Shaping a minibinder against NusB

The starting design was a 64-residue minibinder that laid its second and third helices against the transcription antitermination protein NusB from Williamsoniiplasma, with its first helix at the edge of the interface. Every structure and outcome here is a computed prediction, with no measured affinity behind it.

Target sequence: MKRNLNNKIEMLANFFYRALLLKLTPAKMKQEVLDEIQIASEETEIIEDANQIIDHYQEFKTILVGMLATNWKWERIPALIQALLIIGVYAIKMTDASKALVINEIVVLTKTLEPDFEFGFVNAILDKINKI

Starting binder: MSEREKERVRRLVEEYSGAARAELRRQGLTEAEIEREIEAVVRFAQAQPEESQEQTIINILTVN

The binder's Phe44 rested against the target's Asn14, Tyr17, Leu80 and Leu113, while its Arg43 paired with the target's Glu114. Backbone hydrogen bonds ran from binder residues 59, 60 and 62 to the target's Arg18.

1. The first mutant was A20N+V41T. Binder Ala20, in the first helix, grazed the target's Leu22, and Val41, in the second, hydrogen-bonded through its backbone to the target's Tyr17. The pair was predicted to bind more loosely than the starting design, with no reliable pose. Both replacements added polarity near hydrophobic groups, which may have been costly, but their effects could not be separated.

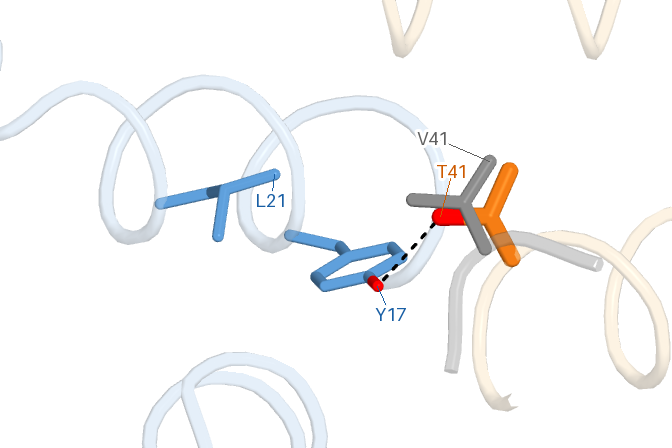
V41T beside target Tyr17 and Leu21, with the old side chain gray, the new one orange and target residues blue. The close-ups each come from a single predicted structure, whose polar contacts are dashed; some don't hold up in repeat predictions, and the text doesn't count them.

2. N59Y+T62S changed the third helix and the loop beyond it. Both old residues made backbone hydrogen bonds to the target's Arg18, and Asn59 also touched its Gln38. According to the prediction, this mutant held the target better, and it became the current lead. The bonds survived, and Tyr59 spread across the target's Phe15, Arg18, Ile37 and Gln38. The broad ring offered a plausible explanation, although Ser62 may have contributed.

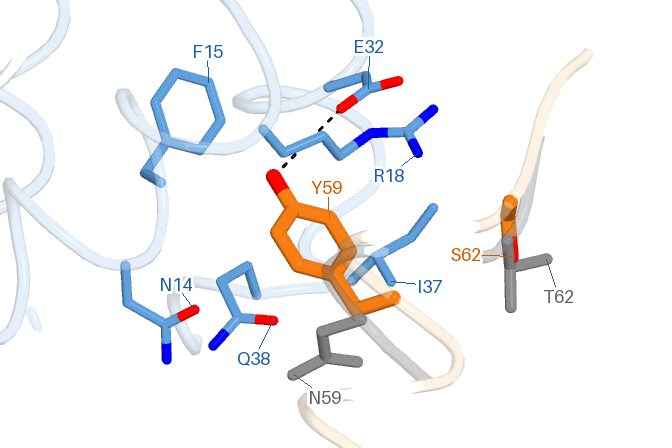
N59Y+T62S near target Asn14, Phe15, Arg18, Glu32, Ile37 and Gln38.

3. Next came R43W+Q48N. Arg43, in the second helix, formed a salt bridge with the target's Glu114, hydrogen-bonded to its Leu113 backbone and leaned on its Pro115; the loop residue Gln48 just reached the target's Asn14. Against the current lead, predicted binding was far worse. Trp43 kept only Pro115, and Asn48 made no lasting contact. Losing the charge pair was a likely cost, though two things had changed.

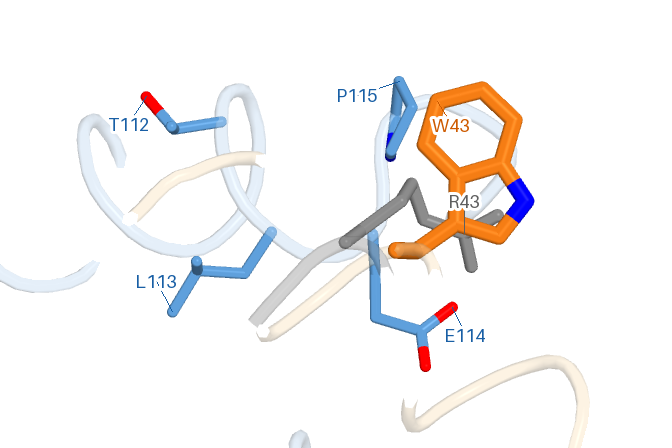
R43W beside target Thr112, Leu113, Glu114 and Pro115.

4. Y59R replaced the ring that lay across the target's Phe15, Arg18, Ile37 and Gln38. It impaired predicted binding. Arg59 kept the backbone bond to Arg18 and the contact with Gln38, but lost the remaining packing. A flexible, positive chain probably suited this partly hydrophobic patch, beside another arginine, less well than tyrosine did.

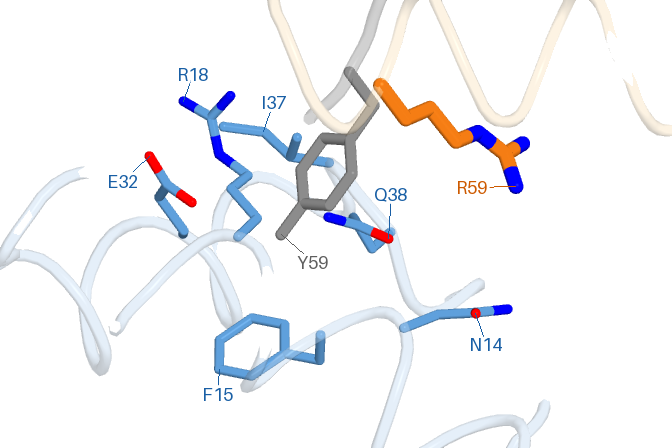
Y59R near target Asn14, Phe15, Arg18, Glu32, Ile37 and Gln38.

5. A40G removed a second-helix methyl group that only brushed the target's Tyr17 and Glu114. The result was a tighter predicted binder, which became the current lead. Gly40 touched the same residues just as lightly, so the contacts did not explain the gain. Glycine usually destabilizes a helix, but here it may have let the two surfaces settle closer.

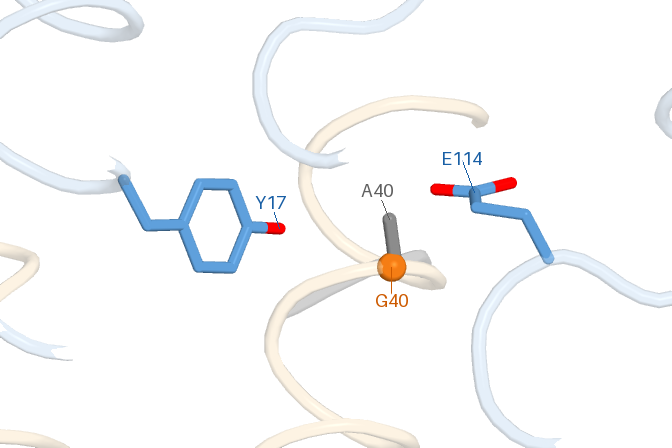
A40G with target Tyr17 and Glu114.

6. R43Q put a neutral, polar side chain in place of the arginine that gripped the target's Leu113, Glu114 and Pro115. The modelled hold on the target weakened. Gln43 only skimmed that stretch, although the binder's Tyr59 picked up a contact with the target's Asn14. Polarity alone apparently could not substitute for arginine's reach and charge.

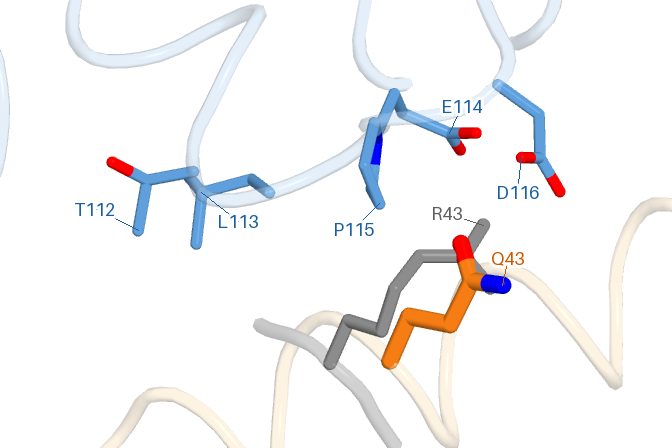
R43Q beside target Thr112 through Asp116.

7. I60A shortened a third-helix side chain that nestled against the target's Tyr17 and Arg18. Set beside the current lead, this mutant was computed to be far worse, and it could not be placed with confidence. Isoleucine probably filled a hydrophobic space against the ring and the arginine's carbon chain that alanine left empty.

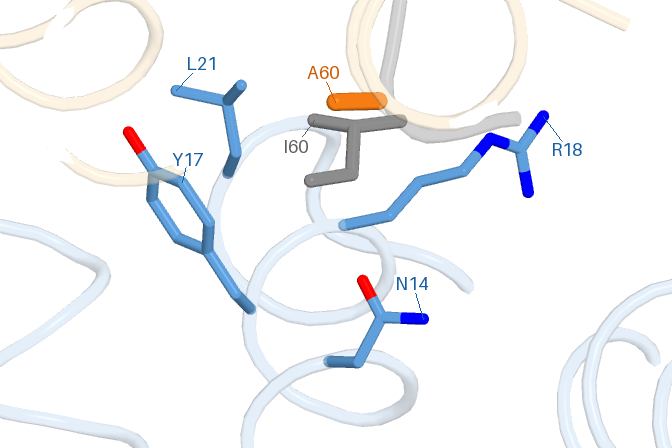
I60A near target Asn14, Tyr17, Arg18 and Leu21.

8. R43Y tried an aromatic side chain where arginine engaged the target's Leu113, Glu114 and Pro115. It greatly impaired predicted binding. Tyr43 scarcely reached the target's Leu113 and Asp116. The binder's Glu37 also lost its hydrogen bond to the target's Ala79 backbone, and its Phe44 left the target's Asn14. Every replacement here had removed the salt bridge, suggesting that the positive charge mattered.

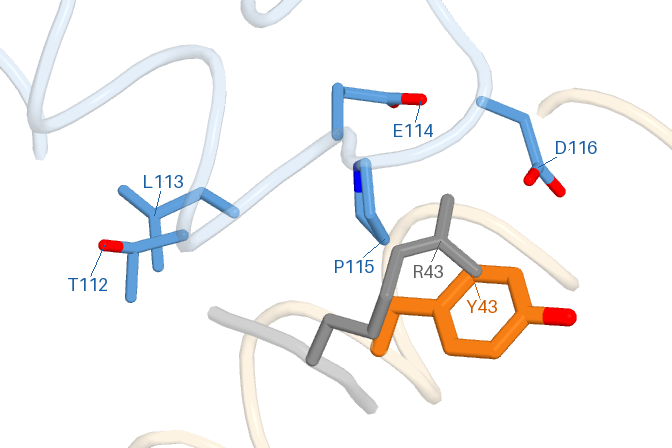
R43Y beside target Thr112 through Asp116.

9. E37R reversed the charge of a second-helix residue that touched the target's Leu21 and hydrogen-bonded to its Ala79 backbone. This produced a much looser predicted binder in a shifted pose. Arg37 only grazed the target's Thr112 and Pro115, while binder Leu24, Gln27 and Arg43 each lost a contact. Glutamate may have fixed the alignment by accepting a hydrogen bond that arginine's side chain could not.

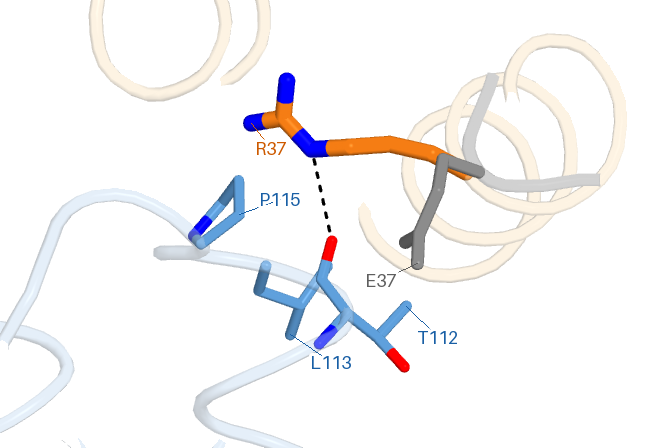
E37R near target Thr112, Leu113 and Pro115, with the old binder laid onto the new pose.

10. Q27R+E37A altered both the first and second helices. Gln27 hydrogen-bonded to the target's Leu22 backbone and lay against its Lys23, while Glu37 contacted its Leu21 and Ala79. The prediction made this mutant far worse at holding the target. Arg27 added a bond to the Lys23 backbone, but Ala37 lost the Ala79 bond, and the binder's Leu24 and Arg43 gave up contacts. Either replacement could have been responsible.

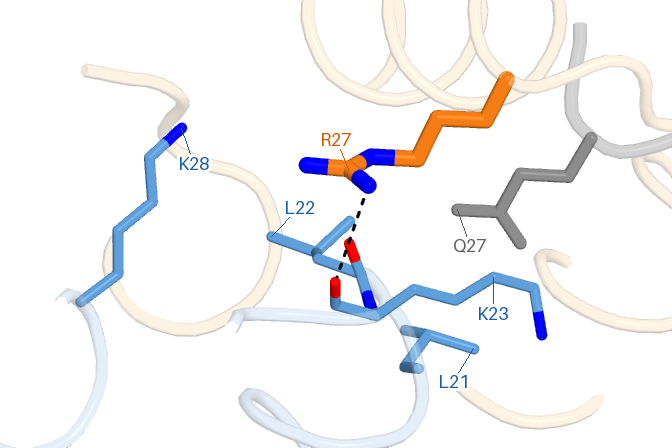
Q27R near target Leu21, Leu22, Lys23 and Lys28.

11. G40M placed a long side chain where glycine made only faint contact with the target's Tyr17 and Glu114. Predicted binding fell far below that of the current lead. Met40 reached the target's Pro78, Leu80 and Glu114, yet the binder's Arg43 lost its bond to the Leu113 backbone. With glycine favored over both alanine and methionine, bulk here seemed to wedge the partners apart.

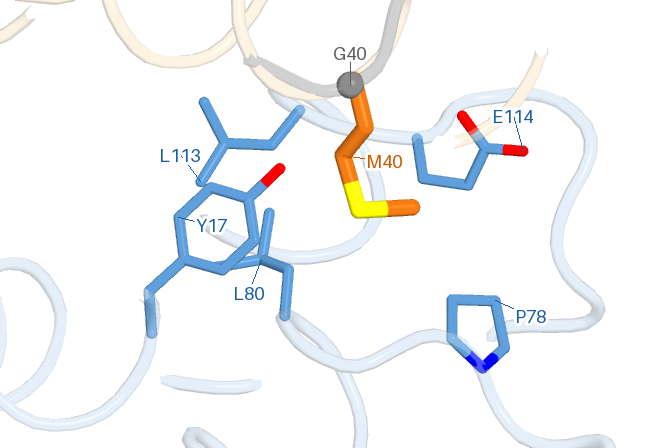
G40M among target Tyr17, Pro78, Leu80, Leu113 and Glu114.

12. V42T changed a second-helix residue that had no lasting contact with the target. It improved predicted binding and was carried into the current lead. Thr42 also stayed clear of the target, and the binder's Ser62 lost a hydrogen bond to the target's Arg18. The contacts gave no reason for the gain; an effect within the binder was possible.

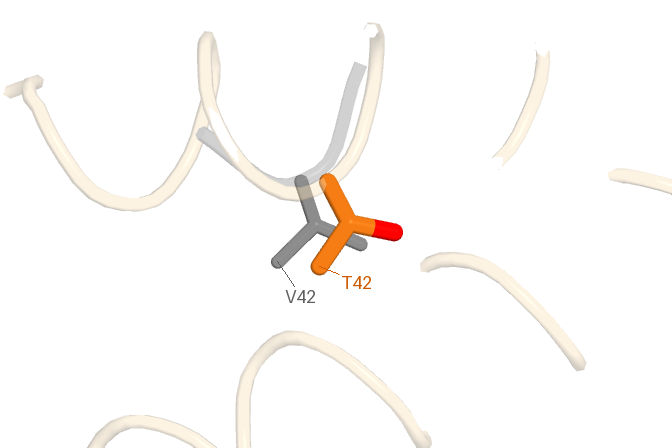
V42T, with no target residue close enough to be drawn.

13. Y16R+S17Q replaced two first-helix residues of the binder, neither in steady contact with the target. The mutant was predicted to bind more tightly and became the current lead. The new residues made no steady contact either, and the binder's Val63 left the target's Leu22. Arginine and glutamine favor helices, so the pair might have steadied the fold, but the interface offered no explanation.

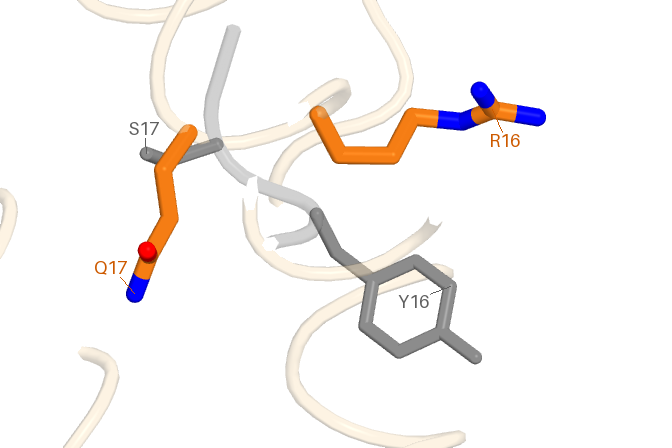
Y16R+S17Q, with no target residue near enough to be shown.

14. V41Y+T56L enlarged two residues. Val41 lay against the target's Tyr17 and bonded to it through the backbone, while Thr56, in the third helix, lightly touched the target's Asn14. The computed hold on the target was far poorer, and no trustworthy pose emerged. Crowding near Tyr17 was plausible, though neither replacement was tested alone.

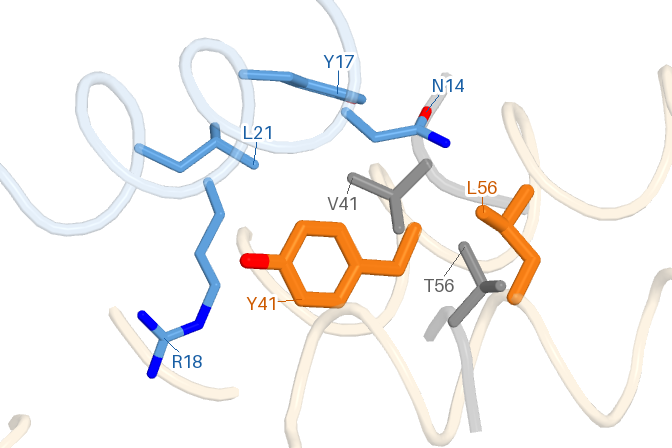
V41Y+T56L near target Asn14, Tyr17, Arg18 and Leu21.

15. In L24F+Y59H, the outgoing first-helix Leu24 touched the target's Leu21, and Tyr59 covered its Asn14, Arg18, Ile37 and Gln38. Compared with the current lead, predicted binding was far worse. Phe24 kept Leu21, and His59 gained a hydrogen bond to Gln38 but left Asn14. Elsewhere, new hydrogen bonds formed, but the binder's Ile60 lost the target's Tyr17, its Phe44 lost Ala13, and its Glu37 approached the like-charged Glu114. Together, the replacements seemed to disturb the central packing.

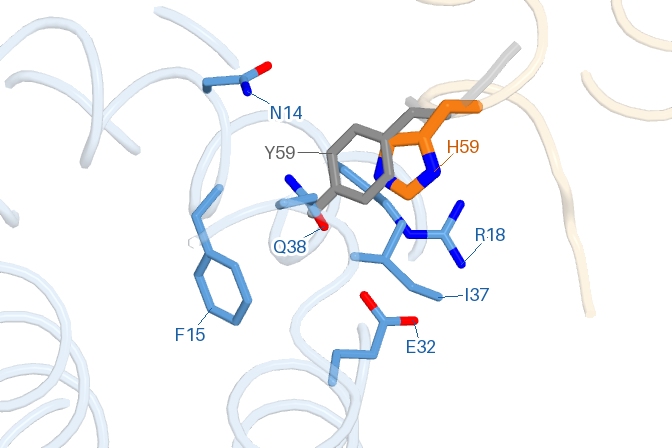
Y59H near target Asn14, Phe15, Arg18, Glu32, Ile37 and Gln38.

16. L61D introduced a negative charge into the third helix, where leucine just brushed the target's Leu21 and Leu22. It severely impaired predicted binding and left the pose uncertain. Such light contact hardly explained so large a loss. Aspartate may have been poorly tolerated among leucines, or may have disrupted the binder's own fold.

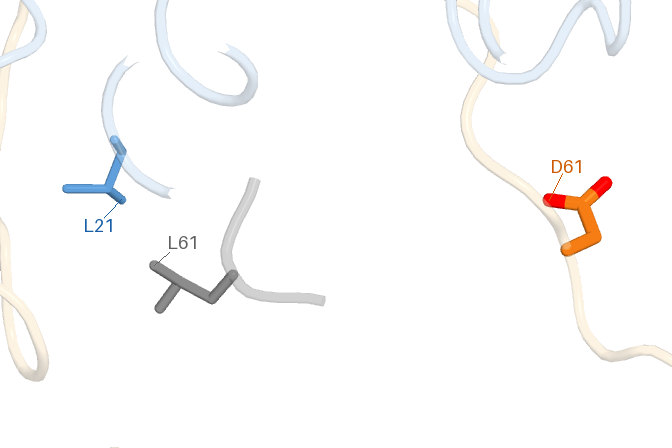
L61D near target Leu21, with the mutant laid onto the earlier design's pose.

17. Q27R was tested alone, replacing the glutamine that rested on the target's Lys23. It gave a far looser predicted binder, even though Arg27 kept that contact and both packed against the target's Leu22 and hydrogen-bonded to its backbone. A positive charge beside lysine may have outweighed those gains, and could also have contributed to the loss with Q27R+E37A.

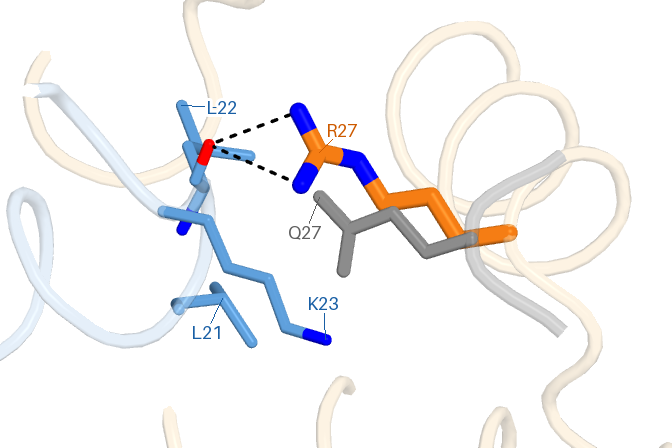
Q27R beside target Leu21, Leu22 and Lys23.

The best design overall carried Y16R+S17Q+A40G+V42T+N59Y+T62S. It was predicted to bind far better than the starting design, with a confidently modelled interface.

Final binder: MSEREKERVRRLVEERQGAARAELRRQGLTEAEIEREIEGVTRFAQAQPEESQEQTIIYILSVN

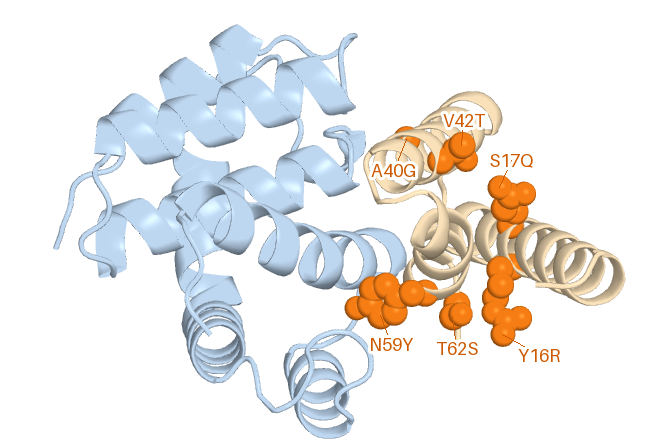
The final complex, with the target pale blue, the binder pale orange and side chains that differ from the start as orange spheres.

The predictions favored a close, hydrophobic fit around the target's Tyr17 and Arg18, supplied by binder Val41, Ile60 and the untested Phe44, with a broad tyrosine ring at 59 and backbone hydrogen bonds from residues 40, 41, 59 and 62. They favored glycine at binder position 40, a long positive side chain at 43 facing the target's Glu114, and glutamate at 37 reaching its Ala79 backbone. At the rim, they preferred neutral Gln27 beside the target's Lys23 and hydrophobic Leu61 near its Leu21 and Leu22. Away from the target, binder Thr42 and the Arg16 and Gln17 pair helped for reasons that remained unclear.

The changes to avoid, on these predictions, were bulk at binder position 40, a truncated side chain at 60, loss of the charge at 43, arginine at 27, 37 or 59, and aspartate at 61. New contacts did not guarantee better predicted binding, particularly when they came at the expense of these anchors.